# Side-chain replacements in a minibinder against an ester cyclase

Target, an ester cyclase from the Terrabacteria group: MEAENAHDFERCIAMFAHPRYEIIATGEVWDGHSGVNALLQENKKGFPDFRFHPESFHHSAEAVIVEGRFTGTHSGNWRGLPPTGRKVDFRLIIVFQFEGEQMVCERTYFDIGTPLRQLGVARDPNSRVGKLATAFNHPVVVGRAMIRSALNR

Starting binder, 66 residues: MDELTKEFFEFMFDPDFDLSNEEDRKLFHKLFREFARRLEENRKNPEKAKFLKDILIALINKFIPI

Backbone model:
Amino acid sequence: MEAENAHDFERCIAMFAHPRYEIIATGEVWDGHSGVNALLQENKKGFPDFRFHPESFHHSAEAVIVEGRFTGTHSGNWRGLPPTGRKVDFRLIIVFQFEGEQMVCERTYFDIGTPLRQLGVARDPNSRVGKLATAFNHPVVVGRAMIRSALNR
Amino acid sequence: MDELTKEFFEFMFDPDFDLSNEEDRKLFHKLFREFARRLEENRKNPEKAKFLKDILIALINKFIPI
Repeated sequence: MEAENAHDFERCIAMFAHPRYEIIATGEVWDGHSGVNALLQENKKGFPDFRFHPESFHHSAEAVIVEGRFTGTHSGNWRGLPPTGRKVDFRLIIVFQFEGEQMVCERTYFDIGTPLRQLGVARDPNSRVGKLATAFNHPVVVGRAMIRSALNR
Repeated sequence: MDELTKEFFEFMFDPDFDLSNEEDRKLFHKLFREFARRLEENRKNPEKAKFLKDILIALINKFIPI
């Protein structure tokens, strides 16, 4: 089943003449059959039960836009992170971009902080501890802004 | 049943369908775009909107490697 799903990724990627995935949250571009397949295989390795749950659809002249959620359990190595056993459940938007009648790109938008907090590898900035840590971690930026303001007086 | 919906059912139940084939790929792209457009045009009709949404979900679940 999993080996057949991996081969199905390669065949499904062929639905693009030239596949391209853009992940806006990280700035990554995974281009071509081998690039997109590597992304999908990495995600499946880390989250074997990874699933997209479409919720809303929107249309424009050159795109189909889908709002939904990704869910999964971090039960394998993923991007160098050993399995945490934690679950992810986060909202995203997928833009399926067309040029003429051909799909040319899958572009995803989501808050990267959400799944990273769910995995325990980023702090929750809205918690009391997270708000204190955020303020502590930004004193250099604030201090440099104050110094620049004083020097330009 | 209109021609586009007939094409959807024929596509979904075609055992020889292969997205690496250019004509099958074009058919999938056509179905995905056109049903999304129809959903937008019929968003205020709950019964039609549910039917069109179910078609789009079926297309995503079968063919889009998200």

All structures and outcomes here are computed predictions, not measurements. Residues belong to the binder unless attributed to the target.

Binder helix 2 lies across target His59, Val64, Phe96, Phe98 and Met103, while helix 3 covers target Pro54 and Phe57. The loop before helix 2 meets target Met15, and the C-terminal tail reaches target Phe9, Leu40, Phe52 and Phe70. Each design modifies the best so far, the incumbent, and its replacements carry forward only if it comes out ahead.

## Helix 2 and the flanking contacts

H29I comes out ahead of the start in the prediction and becomes the incumbent. His29 hydrogen-bonds to the backbone of target Met15 and Met103. Ile29 gives up those bonds but still packs against target Phe98, Gln102 and Met103, and adds target Glu101, which also gains a salt bridge from Lys26. A nonpolar side chain may suit this partly hydrophobic patch better.

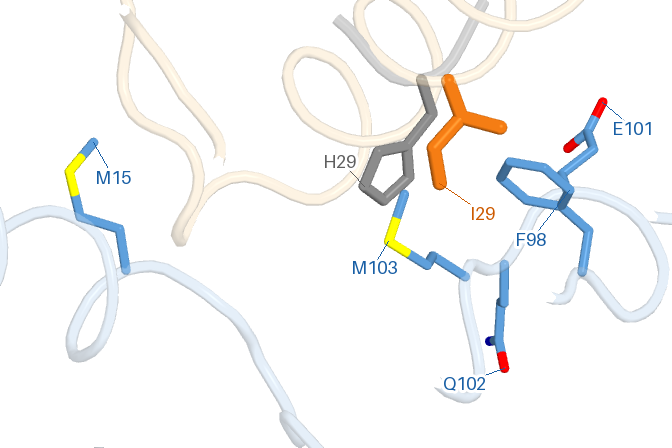
H29I near target Met15, Phe98, Glu101 and Met103, with the old side chain gray, the new orange and the target blue. Each close-up shows one of several predicted models, with close polar atoms joined by dashes; the description keeps to bonds found in a majority of the models.

F32L/R33G/E40R/K62Q falls far behind, with no reliable predicted placement. In the incumbent, Arg33 hydrogen-bonds to the target backbone at Ala61 and Gly100, and Glu40 does so at target His59. Glycine cannot supply arginine's bonds and may loosen the helix, though its effect is not isolated.

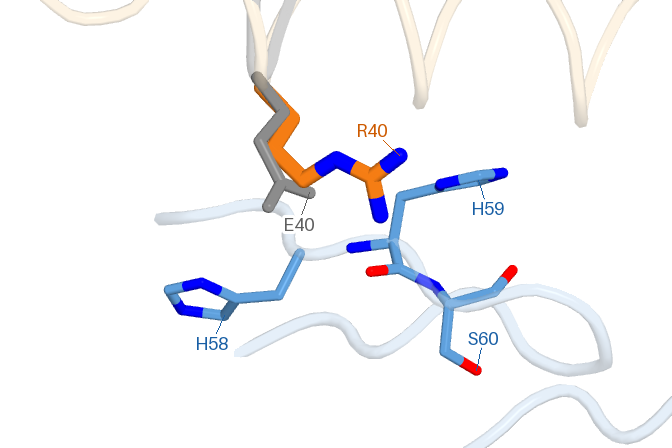
E40R, overlaid on the earlier pose, near target His58, His59 and Ser60.

The prediction puts S20F/F32I/A36N/I60Y far behind and leaves its pose uncertain. Ala36 ordinarily sits against target His59 and Val64, and Ile60 against target Pro54, Phe57 and Val66. Larger, more polar side chains may crowd both sites.

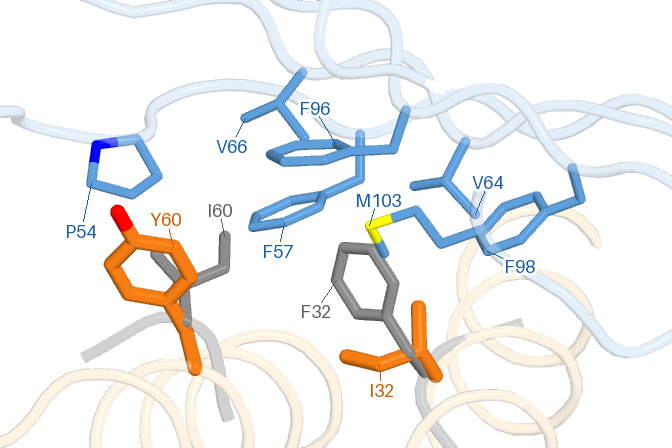
F32I/I60Y, overlaid on the earlier pose, near target Phe57, Val64 and Phe96.

L19M/A36V/P65T/I66Y comes out far behind, without a dependable pose. It adds hydroxyl groups where Pro65 meets target Phe9 and Leu40 and Ile66 meets target Phe52 and Phe70. Burying them could be costly, as could added bulk at position 36.

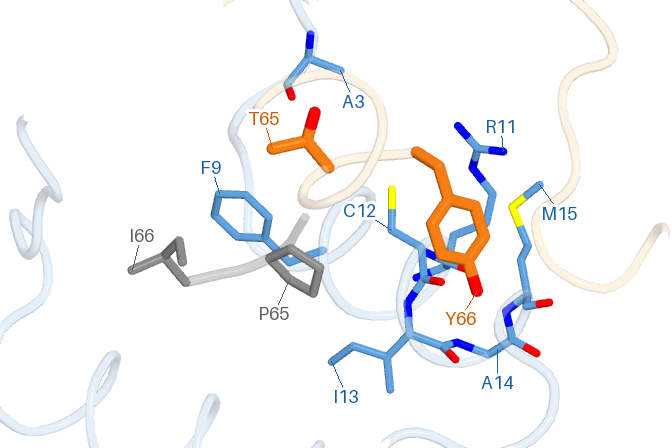
P65T/I66Y, overlaid on the earlier pose, near target Phe9, Cys12 and Met15.

R37Y is about level with the incumbent and is not kept. Tyrosine rests against target His59 as arginine does, while Glu40 trades its backbone hydrogen bond there for packing. The ring apparently adds little.

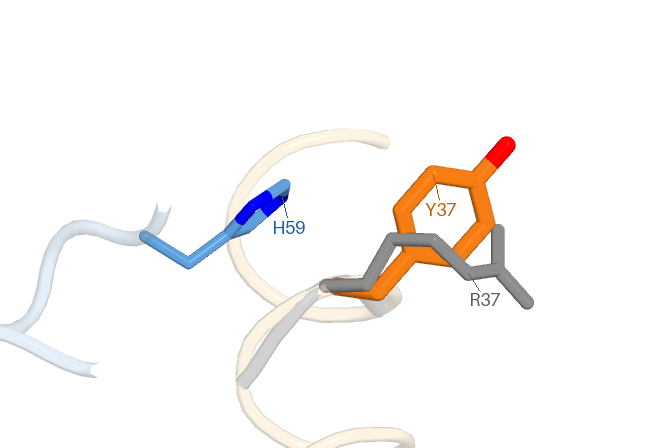
R37Y beside target His59.

I29F/L31Q/F32L/I64V lands far behind, and its placement is unresolved. Ile29, Phe32 and Ile64 together cover target Phe96, Phe98 and Met103, so reshaping all three may spoil the fit. Leu31 has no stable target contact, but glutamine there could disturb the binder's fold.

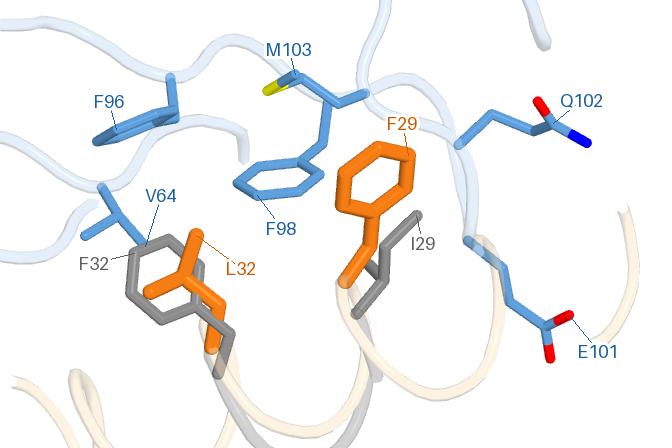
I29F/F32L near target Phe96, Phe98 and Met103.

K26Y/L39I leaves the prediction essentially unchanged, and the incumbent stays. Tyr26 keeps the packing against target Glu101 without the salt bridge, and Ile39 takes over leucine's contact with target Phe57. The salt bridge therefore seems dispensable.

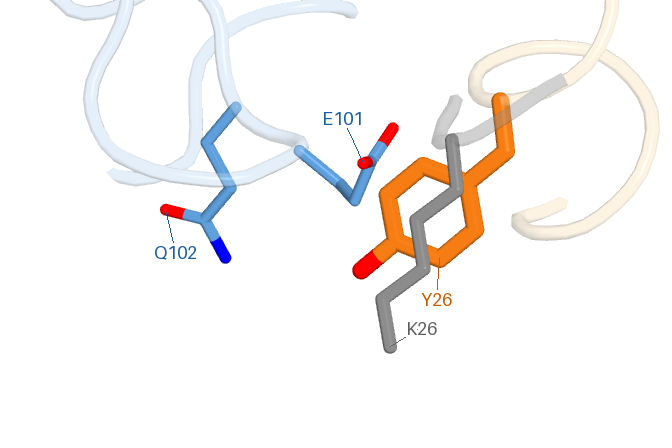
K26Y beside target Glu101 and Gln102.

F17I/R33I comes out behind. Ile33 still meets target Phe98 but cannot make arginine's hydrogen bonds to the backbone of target Ala61 and Gly100. That loss is the likelier cause, since position 17 goes only from no stable contact to grazing target Arg11.

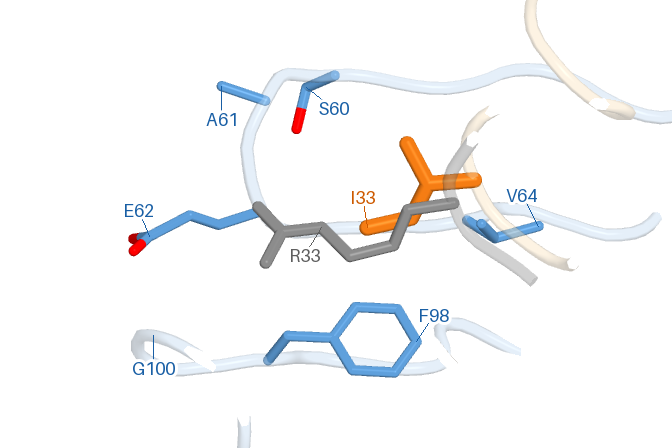
R33I near target Ala61, Phe98 and Gly100.

F17M/L19W/R25I/L39Q also trails the incumbent. Positions 19 and 25 lose touch with target Met15, and Gln39 only brushes target Phe57, where leucine packs. Thinner coverage of these hydrophobic residues plausibly accounts for the decline.

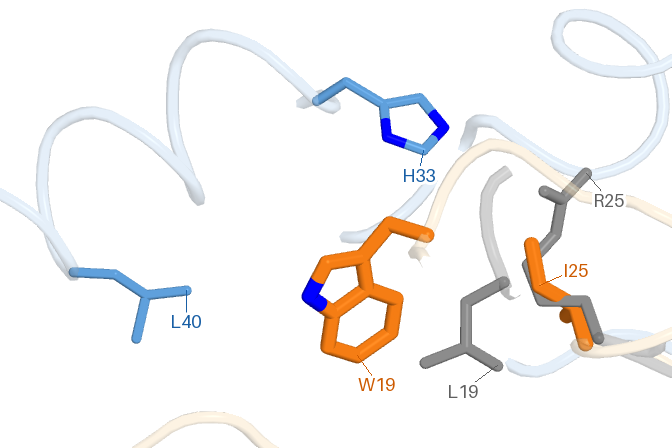
L19W/R25I, with the old binder overlaid on the new pose, near target His33 and Leu40.

## The tail and the middle of helix 2

With F32V/I66L, the design drops far behind. Of the phenylalanine's partners, Val32 keeps only target Val64, and Leu66 holds target Phe70 but loses target Phe52. The backbone of Pro65 also loses its hydrogen bond to target Tyr21. Valine's low helix propensity and the altered tail shape may both contribute.

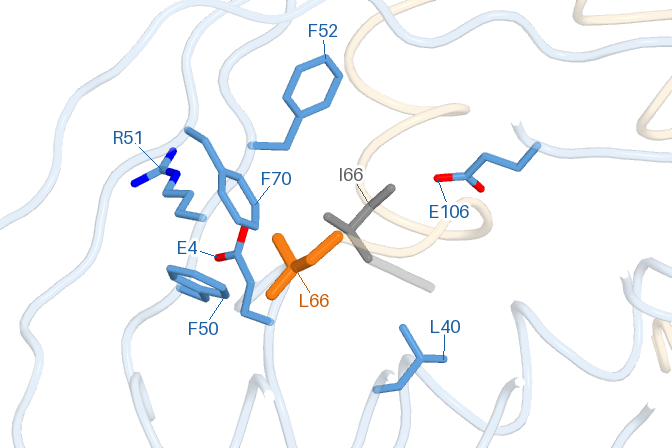
I66L near target Leu40, Phe52 and Phe70.

F32L/I57D/A58K/P65I comes out far behind, with no trustworthy pose. Ile57 normally lies against target Pro54 and Phe57, a nonpolar surface ill suited to a carboxylate. Asp57 is thus a reasonable suspect among the four.

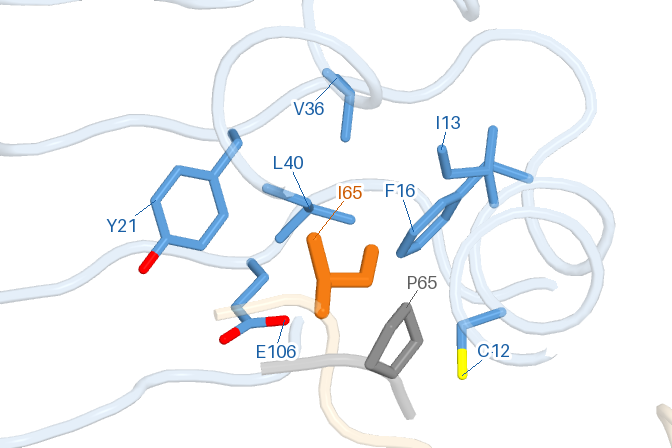
P65I near target Cys12, Tyr21 and Leu40.

R33W/I66V is far behind in the prediction. Trp33 adds packing against target His59 and Val64 and bonds to the target backbone at Ser60 instead of Ala61 and Gly100. Val66 keeps isoleucine's partners and adds target Phe50. As with Ile33, losing arginine's hydrogen bonds may be the cost, and extra packing does not appear to repay it.

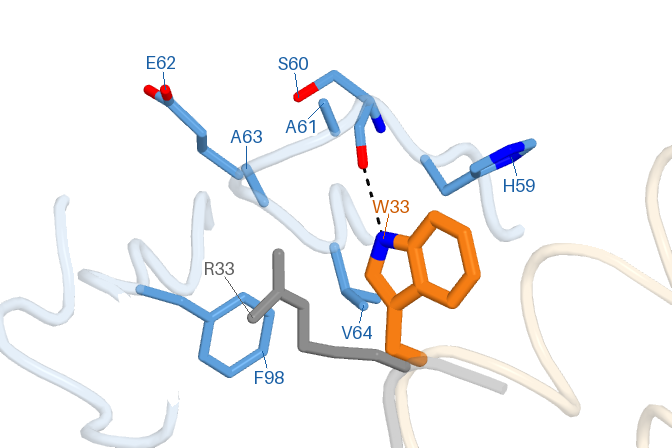
R33W near target His59, Ser60, Val64 and Phe98.

F32L/E40H roughly ties with the incumbent and is set aside. Leu32 retains only target Val64, and His40 packs against target His59 in place of a backbone hydrogen bond. Leucine gives up the same contacts as Val32, so those losses alone do not explain the drop with F32V/I66L.

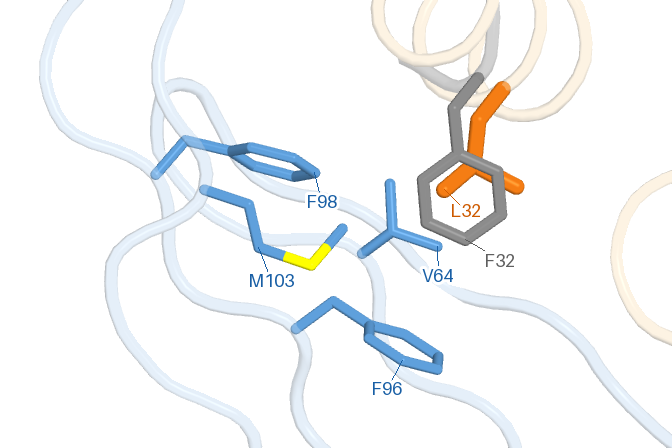
F32L near target Val64, Phe96, Phe98 and Met103.

F32L/E40D likewise comes out about even and is not retained. Leu32 again meets only target Val64, while Asp40 hydrogen-bonds to both the backbone and side chain of target His59. Leucine seems tolerable, which points to its companion replacements in the earlier designs that fall far behind.

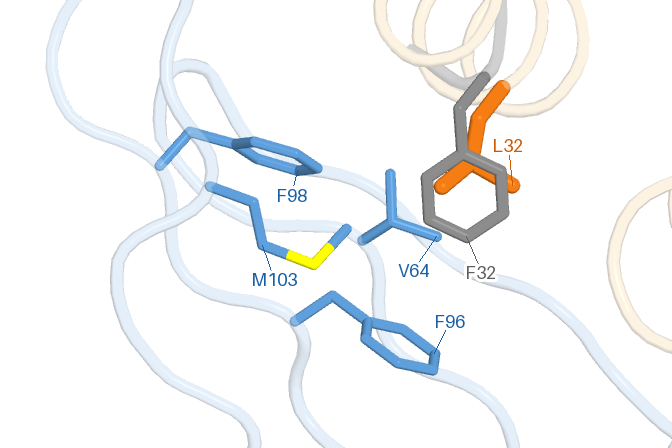
F32L beside target Val64, Phe96, Phe98 and Met103.

## The loops and the surrounding helices

L19F/K44D moves ahead in the prediction and becomes the incumbent. Leu19 reaches only target Met15, whereas Phe19 also spreads over target Arg11, Cys12 and Ala14. Position 44 has no stable target contact before or after, so the ring's broader coverage of this target helix is the likelier cause.

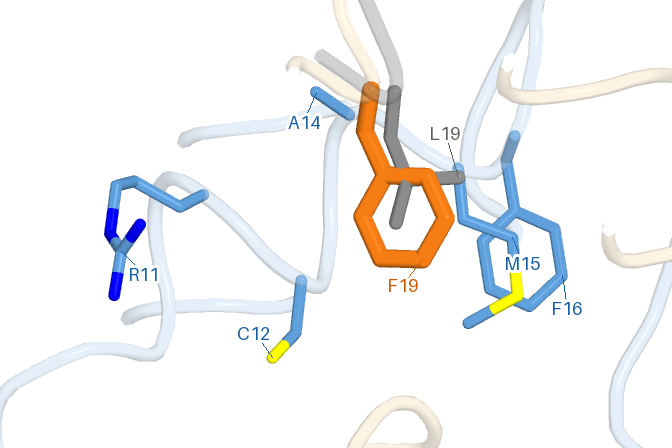
L19F near target Arg11, Cys12, Ala14 and Met15.

S20R/I60V/P65V/I66V comes out ahead, and all four replacements carry forward. Val65 preserves proline's packing and the backbone hydrogen bond to target Tyr21. Val66 adds target Ile94, Val60 loses the target's Val66, and Arg20 only skims target Glu10 and Ala14. Compact nonpolar side chains may seat the tail better, but no single replacement can be credited.

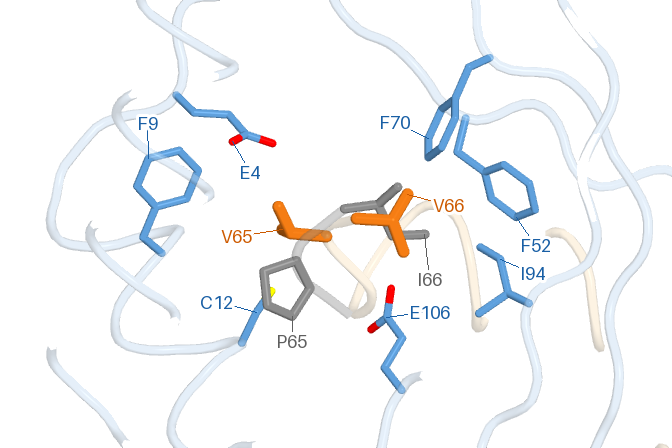
P65V/I66V near target Phe9, Phe52, Phe70 and Ile94.

The prediction places F11M/F13E ahead, making it the incumbent. Neither helix 1 position has a stable target contact before or after, so the contacts do not explain the gain. An effect on the binder's own fold or surface is possible.

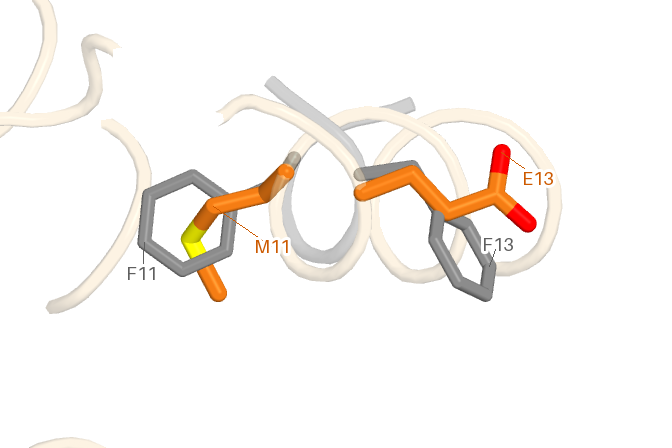
F11M/F13E, with no target residue close enough to draw.

R20S/E40D/K53E/N61D falls behind and is discarded. Lys53 hydrogen-bonds to the backbone of target Glu55 and packs against target Phe57, whereas Glu53 loses the bond and scarcely reaches the ring. This may outweigh the new salt bridge from Asp61 to target Arg51 and the bond from Asp40 to the backbone of target His59.

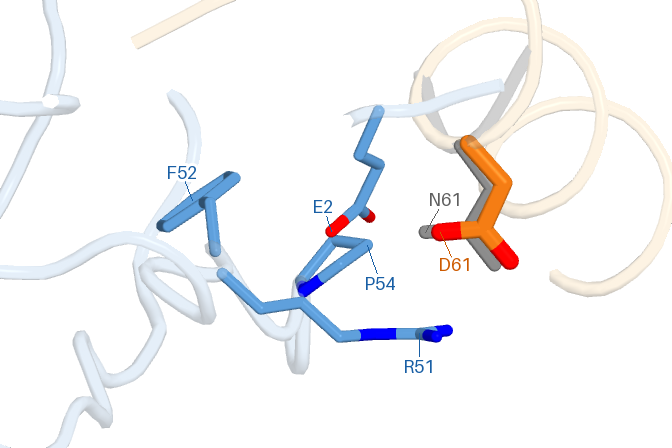
N61D near target Glu2, Arg51, Phe52 and Pro54.

## The whole interface

The best design carries F11M/F13E/L19F/S20R/H29I/K44D/I60V/P65V/I66V. It comes out far ahead of the start, with a confidently predicted interface.

Its sequence: MDELTKEFFEMMEDPDFDFRNEEDRKLFIKLFREFARRLEENRDNPEKAKFLKDILIALVNKFIVV

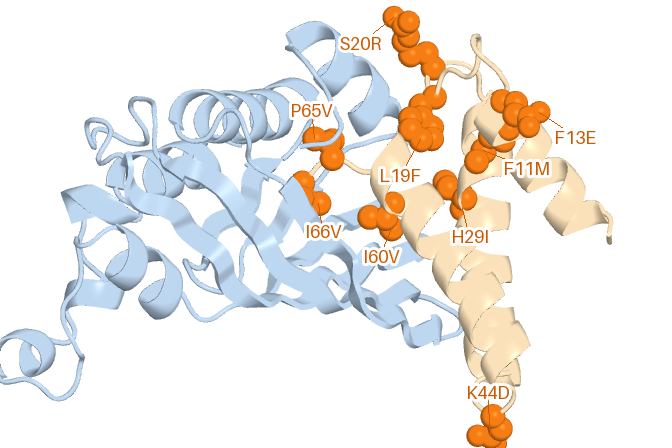
The final complex, with the target pale blue, the binder pale orange and side chains that differ from the start as orange spheres.

The predictions favor a hydrophobic face edged by hydrogen bonds to the target backbone. On helix 2, that means isoleucine at 29 against target Phe98, phenylalanine or possibly leucine at 32, and probably a small residue at 36. Aliphatic side chains at 39, 56, 57 and 60 surround target Phe57. Phe19 covers the helix bearing target Met15, and valines at 65 and 66 fit among target Phe9, Phe52 and Phe70. Arg33, Arg43 and Lys53 supply the bonds to the target backbone, while positions 26, 37 and 40 appear more permissive.

The predictions disfavor designs that remove Arg33 or Lys53, put β-branched residues at 32 or tryptophan at 19, or bring polar groups to 39, 57, 60 or the tail. These cautions are inferences, since each rests on replacements made in combination.